# Reading an antibody interface on a fructose-specific PTS IIB subunit

The target, the IIB subunit of a fructose-specific phosphotransferase system (PTS) from Bacillota: MIAVCACPTGIAHTYMAQAALEKAALGRGHDIKIETQGAMGIENELSMQDVAEAQVIIFAVGVNVEGEERFHGKPSIMVEVGKAIENPAVVIEKAEKKGEEV

The starting antibody Fv: VH: QVQLQQSGPRLVRPSQTLSLTCAISGDSISSIGASWSWIRQSPSRGLEWLGRTLYYKRWANDYAVSVKSRITVNPDTSRNQFTLQLNSVTPEDTALYYCARLDFHPPGDDDDPKEYWGQGTLVTVSS VL: QSALTQPASVSGSPGQSITISCTGTSSDIGGEYIVNWYQQHPDKAPKVLLYEDSKRPSGVSSRFSGSKSGNTASLTISGLQAEDQADYHCSSYDSDVQLVFGGGTKLTVL

Here is the predicted structure of the unmutated complex.
Amino acid sequence: MIAVCACPTGIAHTYMAQAALEKAALGRGHDIKIETQGAMGIENELSMQDVAEAQVIIFAVGVNVEGEERFHGKPSIMVEVGKAIENPAVVIEKAEKKGEEV
Amino acid sequence: QVQLQQSGPRLVRPSQTLSLTCAISGDSISSIGASWSWIRQSPSRGLEWLGRTLYYKRWANDYAVSVKSRITVNPDTSRNQFTLQLNSVTPEDTALYYCARLDFHPPGDDDDPKEYWGQGTLVTVSS
Amino acid sequence: QSALTQPASVSGSPGQSITISCTGTSSDIGGEYIVNWYQQHPDKAPKVLLYEDSKRPSGVSSRFSGSKSGNTASLTISGLQAEDQADYHCSSYDSDVQLVFGGGTKLTVL
Repeated sequence: MIAVCACPTGIAHTYMAQAALEKAALGRGHDIKIETQGAMGIENELSMQDVAEAQVIIFAVGVNVEGEERFHGKPSIMVEVGKAIENPAVVIEKAEKKGEEV
Repeated sequence: QVQLQQSGPRLVRPSQTLSLTCAISGDSISSIGASWSWIRQSPSRGLEWLGRTLYYKRWANDYAVSVKSRITVNPDTSRNQFTLQLNSVTPEDTALYYCARLDFHPPGDDDDPKEYWGQGTLVTVSS
Repeated sequence: QSALTQPASVSGSPGQSITISCTGTSSDIGGEYIVNWYQQHPDKAPKVLLYEDSKRPSGVSSRFSGSKSGNTASLTISGLQAEDQADYHCSSYDSDVQLVFGGGTKLTVL
């Protein structure tokens, strides 16, 4: 499982979403790697191996994702950053179901 | 017990910088899941969130759109406190200022929210 | 100017039930963002009354209940008591993770 958290200004709420998703994924027994994109640039960048190995990607975004072509053909869900913060368990559950459909 | 103790001047002249401090006891400013906010209250605007600082792998801030050009919130880990600086104040910035600990993760499924407020500081902006 | 709309005042008699509304937009309450409620007595900081739309912290009476539908959240206080006389505020995050408050409601117990 992989995710991208992206905010137009690189503010604390991208880190809030990263923290929430990491905690929820761990609680459900998933390995998750999360890239953040903001004013500080890309952090914890997903490699092409990370993308290839992942069954699903979560986009927790308020803007277009930089380098979105890396994820073409990968099953995905898209959620607002604030939703990933407030109810990460539902987001992880949606990602699980999406990964199973394919 | 977590307590937030505020300090700072109560009178500020127009065009100056309003500076307030919030000292934390019973918790660490670096606690994962906490955000540290400034909130003000006035009769005309009610409660108004101004901004936050938090730590997750690094320090980061969010600011309310209405004050974003004038506000800074700084953590001080060595003193376990955080500050508000609001530049270029006008009489419209006269308010009761609160600091608060707000969770940015839901509490554990059955846990109470870890929300704590300072005592409040009435700041008057006047000549 | 508050981002969420509350009535300025509500009154009731001891033993009655009252409801305080909090109306937002599709970007906050209507976007299914969490609503919190605060009780504030004179000269005191606000205190969490309800969180996650309707959950009560330890020590908050079951007389306080919350609901949410569409763009509107509601706080209901049953069996009004004199100590319920206070200001009540609602809050929500919005889609930009800004914390927004209602304008506050003054409850008078007659």

The site is largely helical. The heavy chain covers the target's Ala12, His13, Tyr15, Met16 and Ala19 and forms salt bridges with Glu22 and Glu43. The light chain mainly meets a charged stretch from Glu80 to Glu86. Numbering is sequential along each chain and follows no antibody convention.

All structures and binding effects here come from computation rather than measurement. Each round makes substitutions in the reference, meaning the best design so far.

## CDR-L1 and CDR-H2

Round 1. Light-chain Tyr33 hydrogen-bonds to target Glu80 and rests against Gly82, Lys83 and Glu86, while light-chain Ile34 holds Glu86 through packing and a backbone hydrogen bond. How is binding affected by Tyr33Asp/Ile34Tyr?

Result: Very negatively, in the prediction. No reliable pose emerges, so contacts cannot explain the drop, and neither substitution can be blamed alone.

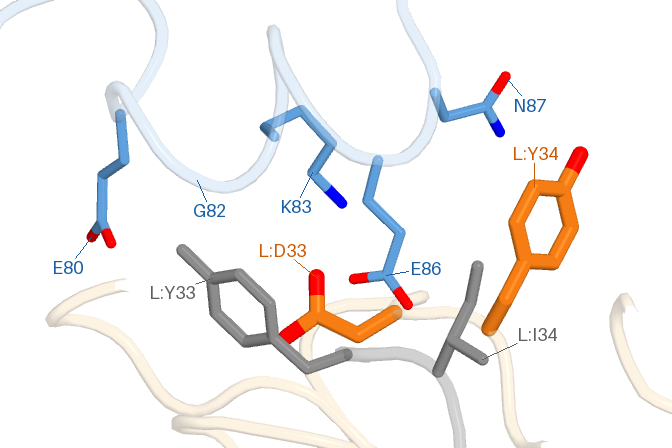
Light-chain Tyr33Asp/Ile34Tyr near target Glu80, Lys83 and Glu86, with old side chains gray, new ones orange and target residues blue. Here and below, any dashes link polar atoms that lie close in one sampled model; some don't hold up in repeat predictions, and the text doesn't count them.

Round 2. Heavy-chain Arg52 grazes target Met16, and heavy-chain Asn61 just reaches Ile11 and Ala12. Which binds more strongly, Arg52Trp/Asn61Trp or the reference?

Result: The reference, by a wide predicted margin. The variant cannot be placed with confidence. Two indole rings may need more room than these marginal positions offer.

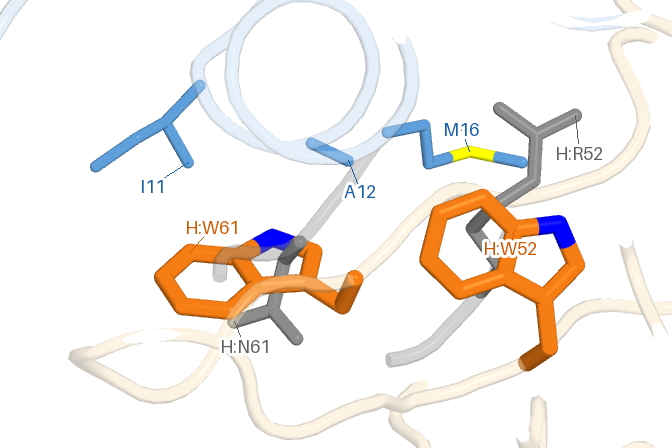
Heavy-chain Arg52Trp/Asn61Trp beside target Ile11, Ala12 and Met16.

Round 3. Heavy-chain Leu54 lies against target Ala12 and Met16. Heavy-chain Tyr56 contacts Gln18 and Ala19 and hydrogen-bonds to Glu22. Would the antibody bind better or worse after Leu54Gln/Tyr56Ile?

Result: Neither; predicted binding is similar. The pose shifts, with Ile56 against target Tyr15 and Met16 and Gln54 only skimming Met16. The salt bridges to Glu22 and Glu43 disappear, but new hydrogen bonds, from heavy-chain Lys57 to target Gln18 and heavy-chain His105 to the Ile85 backbone, may compensate.

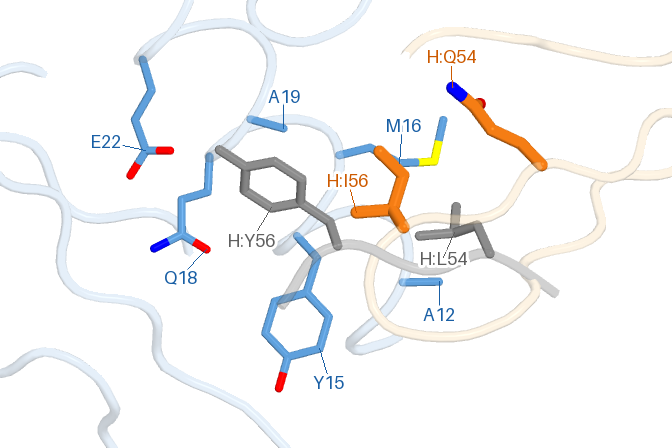
Heavy-chain Leu54Gln/Tyr56Ile with target Ala12, Tyr15, Met16 and Glu22.

Round 4. Heavy-chain Phe104 covers target Met16 and Ala19, and the backbone of light-chain Gly31 hydrogen-bonds to target Lys83. Is there any binding benefit from Phe104Trp/Gly31Asp?

Result: None. The pair is a predicted liability, and its pose is uncertain. Tryptophan could overfill the nonpolar patch, or the light-chain loop could depend on glycine's backbone freedom.

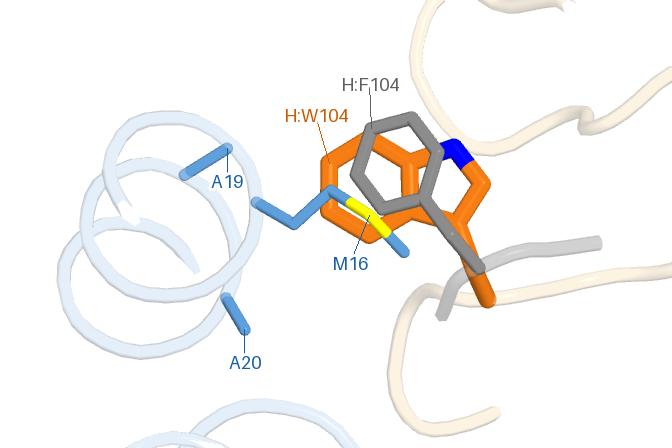
Heavy-chain Phe104Trp beside target Met16, Ala19 and Ala20.

Round 5. Heavy-chain Arg52 has only a glancing contact with target Met16, while light-chain Glu32 bonds to target Lys83 through its backbone. What does Arg52Ser/Glu32Arg do to binding?

Result: Computed binding falls sharply, with no dependable pose. Arg32 might be repelled by target Lys83, or Arg52 might support its own loop in ways its target contacts do not reveal.

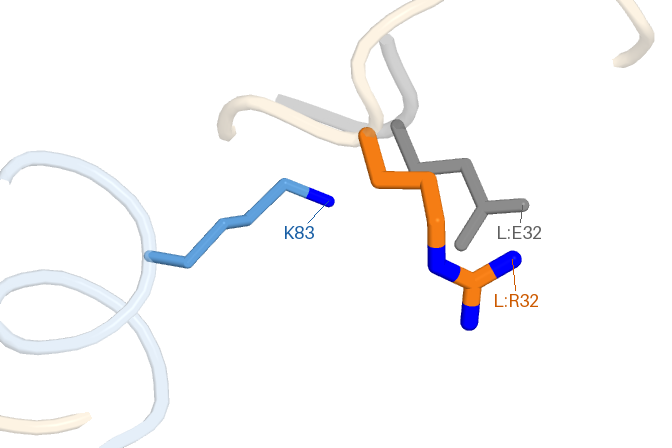
Light-chain Glu32Arg, overlaid on the reference pose, near target Lys83.

Round 6. Heavy-chain Tyr56 spans target Gln18, Ala19 and Glu22, and heavy-chain Ala60 nestles against Ala12 and Tyr15. Is Tyr56Arg/Ala60Trp or the reference the stronger binder?

Result: The reference is predicted to be stronger. The variant's placement is unresolved, but a space that suits alanine's methyl group is plausibly too tight for tryptophan.

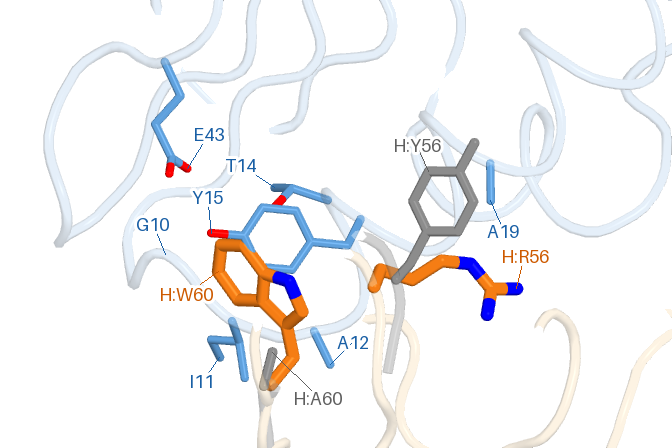
Heavy-chain Tyr56Arg/Ala60Trp, overlaid on the reference pose, near target Ala12, Tyr15 and Ala19.

Round 7. Heavy-chain Asn61 brushes target Ile11 and Ala12. Light-chain Tyr33 bonds to Glu80 and lies across Gly82, Lys83 and Glu86. Would binding be better or worse with Asn61Glu/Tyr33Glu?

Result: Neither; it is expected to stay about level. Glu61 hardly reaches target Ala12. Glu33 forms a salt bridge with target Lys83 but also sits against the like-charged Glu86, so attraction and repulsion may cancel. Elsewhere, light-chain Glu32 gains a backbone hydrogen bond to target Asn87, while heavy-chain Lys57 loses its salt bridge and light-chain Gly31 its hydrogen bond.

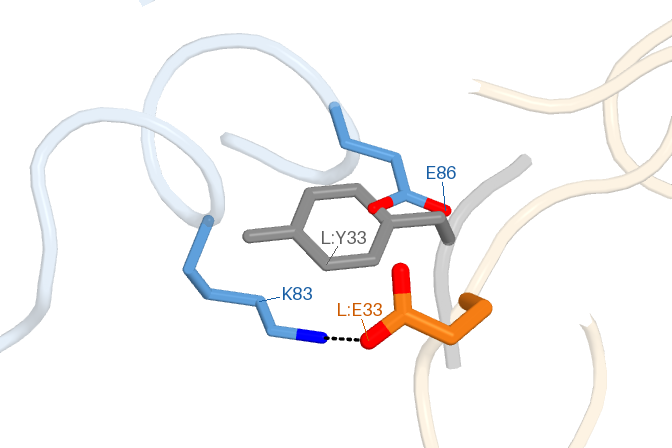
Light-chain Tyr33Glu near target Lys83 and Glu86, with the reference overlaid on the variant's pose.

Round 8. Heavy-chain Ala60 touches target Ala12 and Tyr15, and light-chain Gly31 offers its backbone to target Lys83. Does Ala60Arg/Gly31Lys bring any benefit?

Result: No, it carries a large predicted cost and yields no trustworthy pose. Crowding at position 60 is again plausible, as is a penalty for replacing glycine with a positive residue near target Lys83.

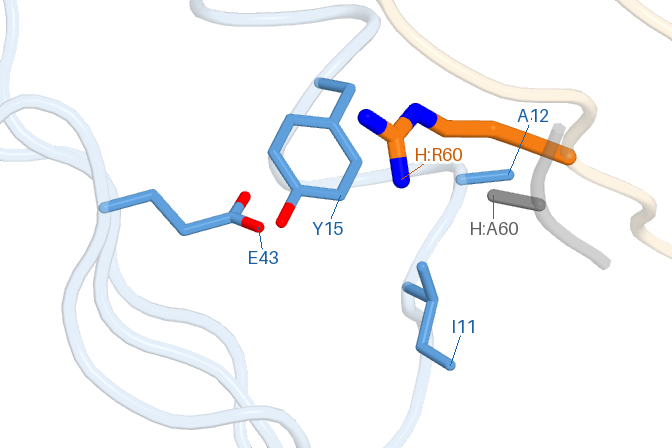
Heavy-chain Ala60Arg with target Ile11, Ala12, Tyr15 and Glu43.

Round 9. Heavy-chain Lys57 forms a salt bridge with target Glu22, and heavy-chain Asn61 sits at the edge of Ile11 and Ala12. How does binding respond to Lys57Leu/Asn61Tyr?

Result: Negatively, as modelled. The new contacts are uncertain, but leucine cannot pair with a charge, and a ring at position 61 may add unwelcome bulk.

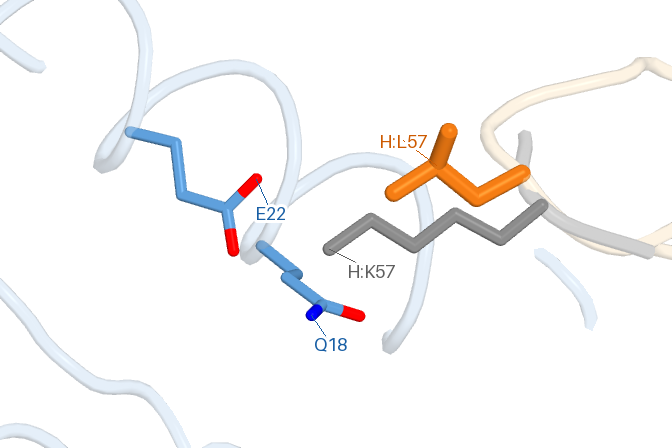
Heavy-chain Lys57Leu, overlaid on the reference pose, near target Gln18 and Glu22.

Round 10. Heavy-chain Asn61 skims target Ile11 and Ala12, while light-chain Gly31 hydrogen-bonds to Lys83. Which holds the target more strongly, Asn61Trp/Gly31Trp or the reference?

Result: The reference, by prediction; the variant finds no clear pose. This fits both earlier suspicions, aromatic bulk at heavy-chain 61 and loss of the light-chain glycine, without separating them.

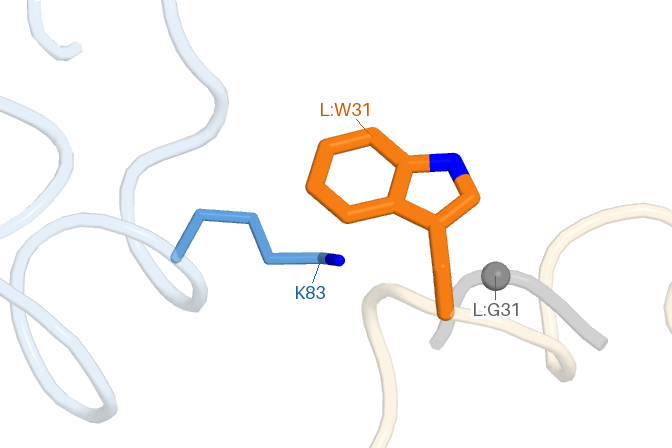
Light-chain Gly31Trp, overlaid on the reference pose, near target Lys83.

## The CDR3 loops and their neighbours

Round 11. Heavy-chain Tyr56 engages target Gln18, Ala19 and Glu22, whereas heavy-chain Pro106 scarcely meets Ile85 and Glu86. Would Tyr56Leu/Pro106Asp bind better or worse?

Result: Neither; the two designs are computed to be alike. In a shifted pose, Leu56 lies on target Tyr15 and Met16. Asp106 gains a salt bridge to target Lys23, and light-chain Glu32 one to Lys83. These may offset the lost bonds from heavy-chain positions 56 and 57 to Glu22.

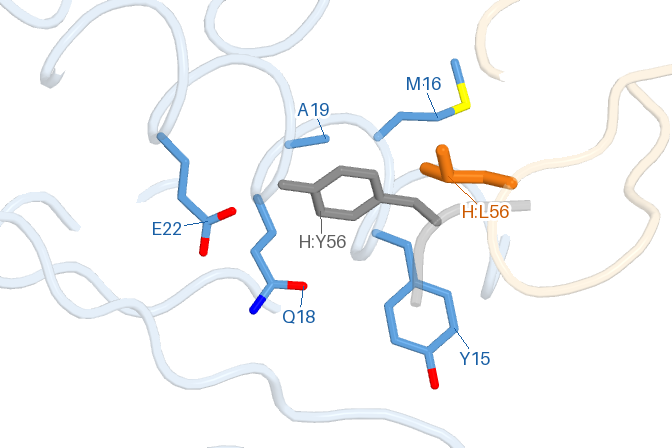
Heavy-chain Tyr56Leu with target Tyr15, Met16, Ala19 and Glu22.

Round 12. Light-chain Glu32 makes a backbone hydrogen bond to target Lys83, and light-chain Tyr93 only grazes Glu86. Is anything gained from Glu32Gly/Tyr93Leu?

Result: Yes, a predicted benefit, and this variant becomes the reference. Leu93 settles against target Glu86, and heavy-chain Arg58 adds packing with Glu43. Gly32 keeps only faint contact with Lys83, and light-chain Val97 leaves Ile85. Leucine may fit the carbon stem of Glu86 better than tyrosine does, though glycine could also ease the shape of its loop.

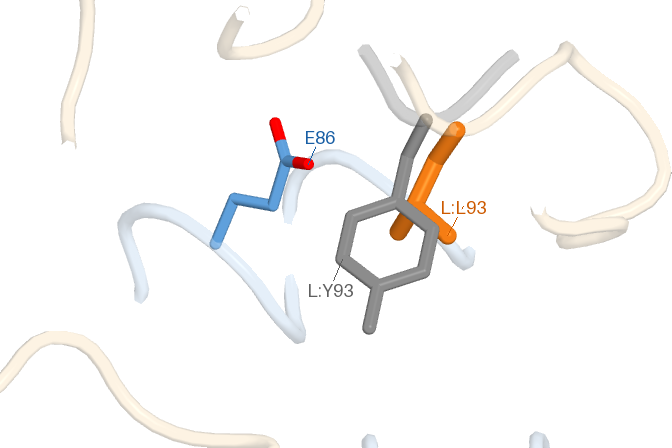
Light-chain Tyr93Leu beside target Glu86.

Round 13. Heavy-chain Tyr56 now packs along target Gln18, Ala19 and Glu22, still hydrogen-bonding to the last. Light-chain Leu93 leans on Glu86. How is binding affected by Tyr56Met/Leu93Lys?

Result: It is predicted to be much weaker, even though Lys93 forms a salt bridge with target Glu86. Met56 touches Tyr15 and Ala19 without bonding to Glu22, and heavy-chain Phe104 loses Ala19. The Glu22 bond is expendable in rounds 3 and 11, so its loss is an incomplete explanation. Stripping water from lysine may cost more than the salt bridge returns.

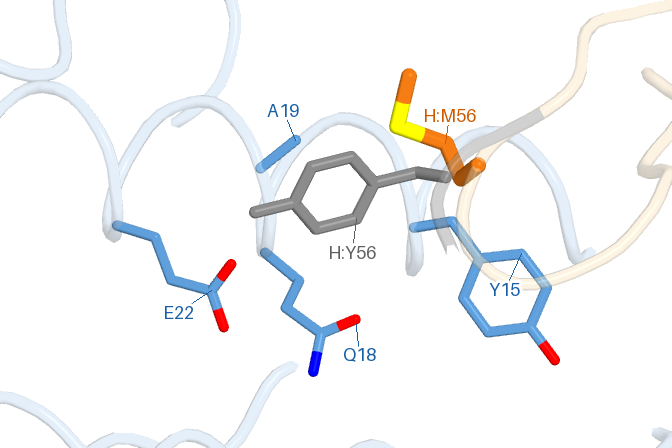
Heavy-chain Tyr56Met with target Tyr15, Gln18, Ala19 and Glu22.

Round 14. Light-chain Ile34 and Leu93 both press against target Glu86, and Ile34 adds a backbone hydrogen bond. Which binds more strongly, Ile34Pro/Leu93Asp or the reference?

Result: The reference is far ahead in the prediction. With no reliable pose, chemistry offers two guesses: proline lacks the backbone NH needed to donate a hydrogen bond, and aspartate may repel Glu86.

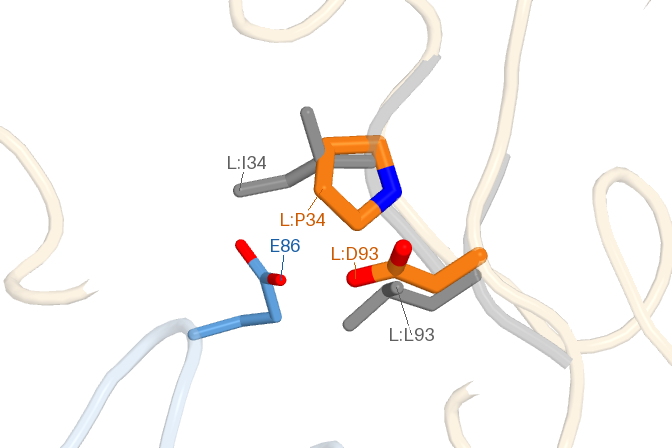
Light-chain Ile34Pro/Leu93Asp beside target Glu86.

Round 15. Heavy-chain Tyr56 packs against and bonds to target Glu22, as light-chain Ile34 does with Glu86. Would binding be better or worse after Tyr56Asp/Ile34Thr?

Result: Far worse, as computed, and the pose is in doubt. Asp56 would likely bring negative charge toward Glu22, while threonine offers Glu86 less packing surface.

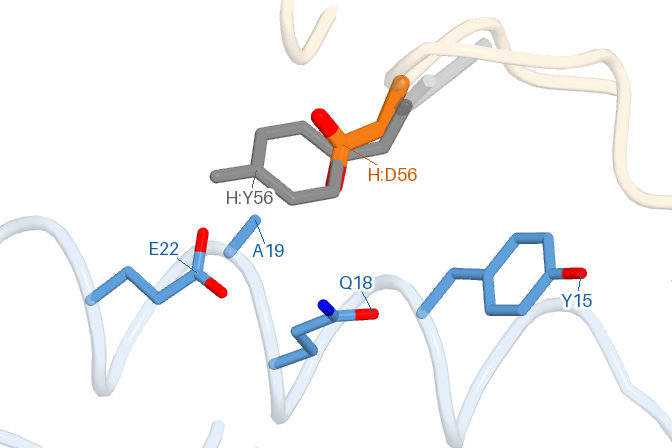
Heavy-chain Tyr56Asp, overlaid on the reference pose, near target Tyr15, Ala19 and Glu22.

## Around target Met16 and the rim of the site

Round 16. Heavy-chain Leu54 contacts target Ala12 and Met16, and light-chain Asp96 just reaches Thr9 and His13. Is there any benefit from Leu54Pro/Asp96Gln?

Result: Yes, predicted binding improves, and both substitutions enter the reference. Pro54 retains target Met16, Gln96 rests on Thr9, and heavy-chain Phe104 picks up Ile85, although heavy-chain Arg52 and Tyr56 lose some packing. Proline may steady CDR-H2 in a suitable shape, which contacts alone cannot establish.

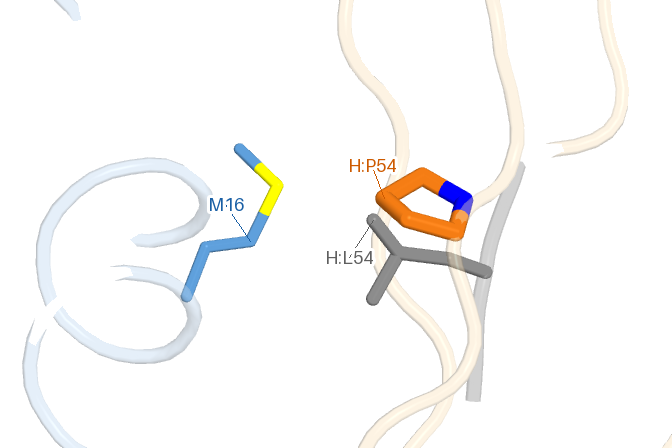
Heavy-chain Leu54Pro near target Met16, with the earlier binder overlaid on the variant's pose.

Round 17. In this reference, heavy-chain His105 lies against target Pro88, and light-chain Ile34 keeps its packing and backbone bond with Glu86. What does His105Val/Ile34Tyr do to binding?

Result: It strengthens predicted binding, and the pair is carried forward. Tyr34 preserves both Glu86 contacts and adds packing and a hydrogen bond with target Asn87. Val105 meets target Lys23, heavy-chain Pro106 takes over Pro88, and heavy-chain Phe104 trades Ile85 for Ala19. Tyrosine's greater reach probably helps, though valine may share the credit. Ile34Tyr also appears in round 1, so a losing pair need not condemn both members.

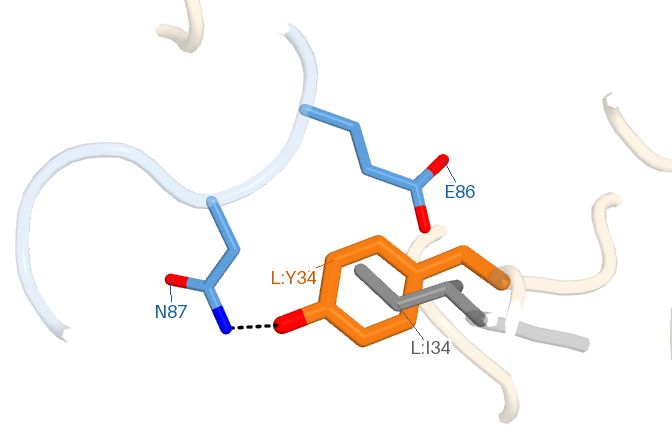
Light-chain Ile34Tyr beside target Glu86 and Asn87.

Round 18. Heavy-chain Glu115 has no lasting contact with the target, while light-chain Gln96 rests on Thr9. Which is the stronger binder, Glu115Asp/Gln96Asp or the reference?

Result: Neither; their predictions look equivalent, so the reference stays. Asp115 likewise makes no steady contact, and Asp96 merely brushes target Thr9 and His13. Since reversing the light-chain substitution costs so little, Pro54 is the likelier source of the gain in round 16.

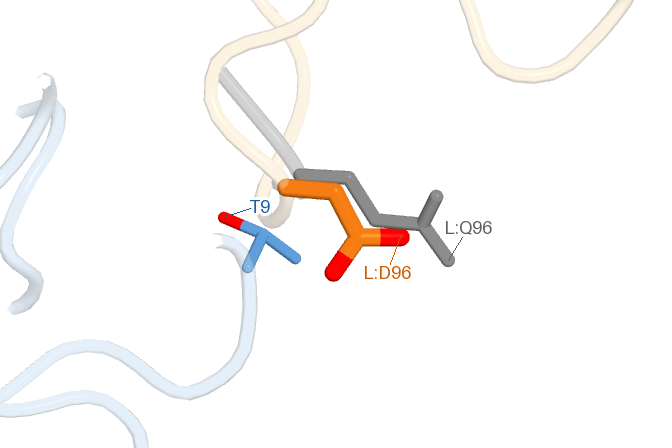
Light-chain Gln96Asp beside target Thr9.

## The whole interface

The best design is that of round 17, carrying heavy-chain Leu54Pro/His105Val and light-chain Glu32Gly/Ile34Tyr/Tyr93Leu/Asp96Gln. It is predicted to bind far better than the start, with moderate confidence in the modelled interface.

Its sequence: VH: QVQLQQSGPRLVRPSQTLSLTCAISGDSISSIGASWSWIRQSPSRGLEWLGRTPYYKRWANDYAVSVKSRITVNPDTSRNQFTLQLNSVTPEDTALYYCARLDFVPPGDDDDPKEYWGQGTLVTVSS VL: QSALTQPASVSGSPGQSITISCTGTSSDIGGGYYVNWYQQHPDKAPKVLLYEDSKRPSGVSSRFSGSKSGNTASLTISGLQAEDQADYHCSSLDSQVQLVFGGGTKLTVL

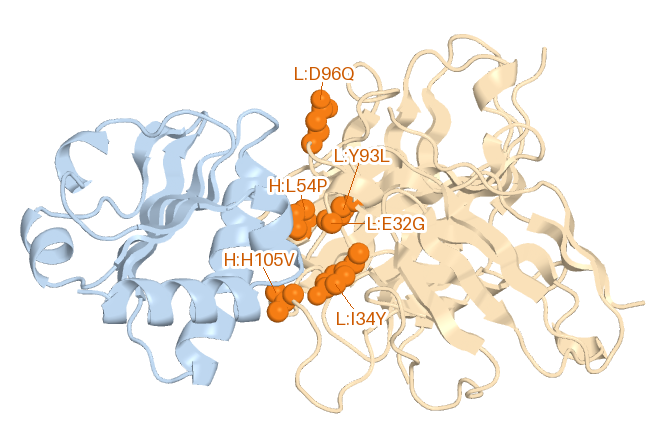
The final complex, with the target pale blue, the antibody pale orange and side chains that differ from the start as orange spheres.

On the heavy chain, the predictions favor nonpolar cover for target Ala12, Tyr15, Met16 and Ala19, supplied by Pro54, a small Ala60 and Phe104. Around that patch they favor polar partners: heavy-chain Tyr56 and Lys57 for target Glu22, Arg58 for Glu43, and Asp62 for His13, though the last two are never varied. Heavy-chain 56 also tolerates leucine or isoleucine in a shifted pose. Heavy-chain Val105 and Pro106 provide compact packing against target Lys23 and Pro88.

On the light chain, they favor glycines at 31 and 32 near target Lys83, Tyr33 reaching Glu80, and uncharged packing around Glu86 from Leu93 and Tyr34, whose backbone hydrogen bond is worth preserving.

Because substitutions come in pairs, the warnings are inferences. The predictions lean against large residues at heavy-chain 60, aromatics at 61, charges at 56 and replacing Arg52. On the light chain, they lean against replacing Gly31, arginine at 32, proline or threonine at 34, and either charge at 93, even one that forms a salt bridge.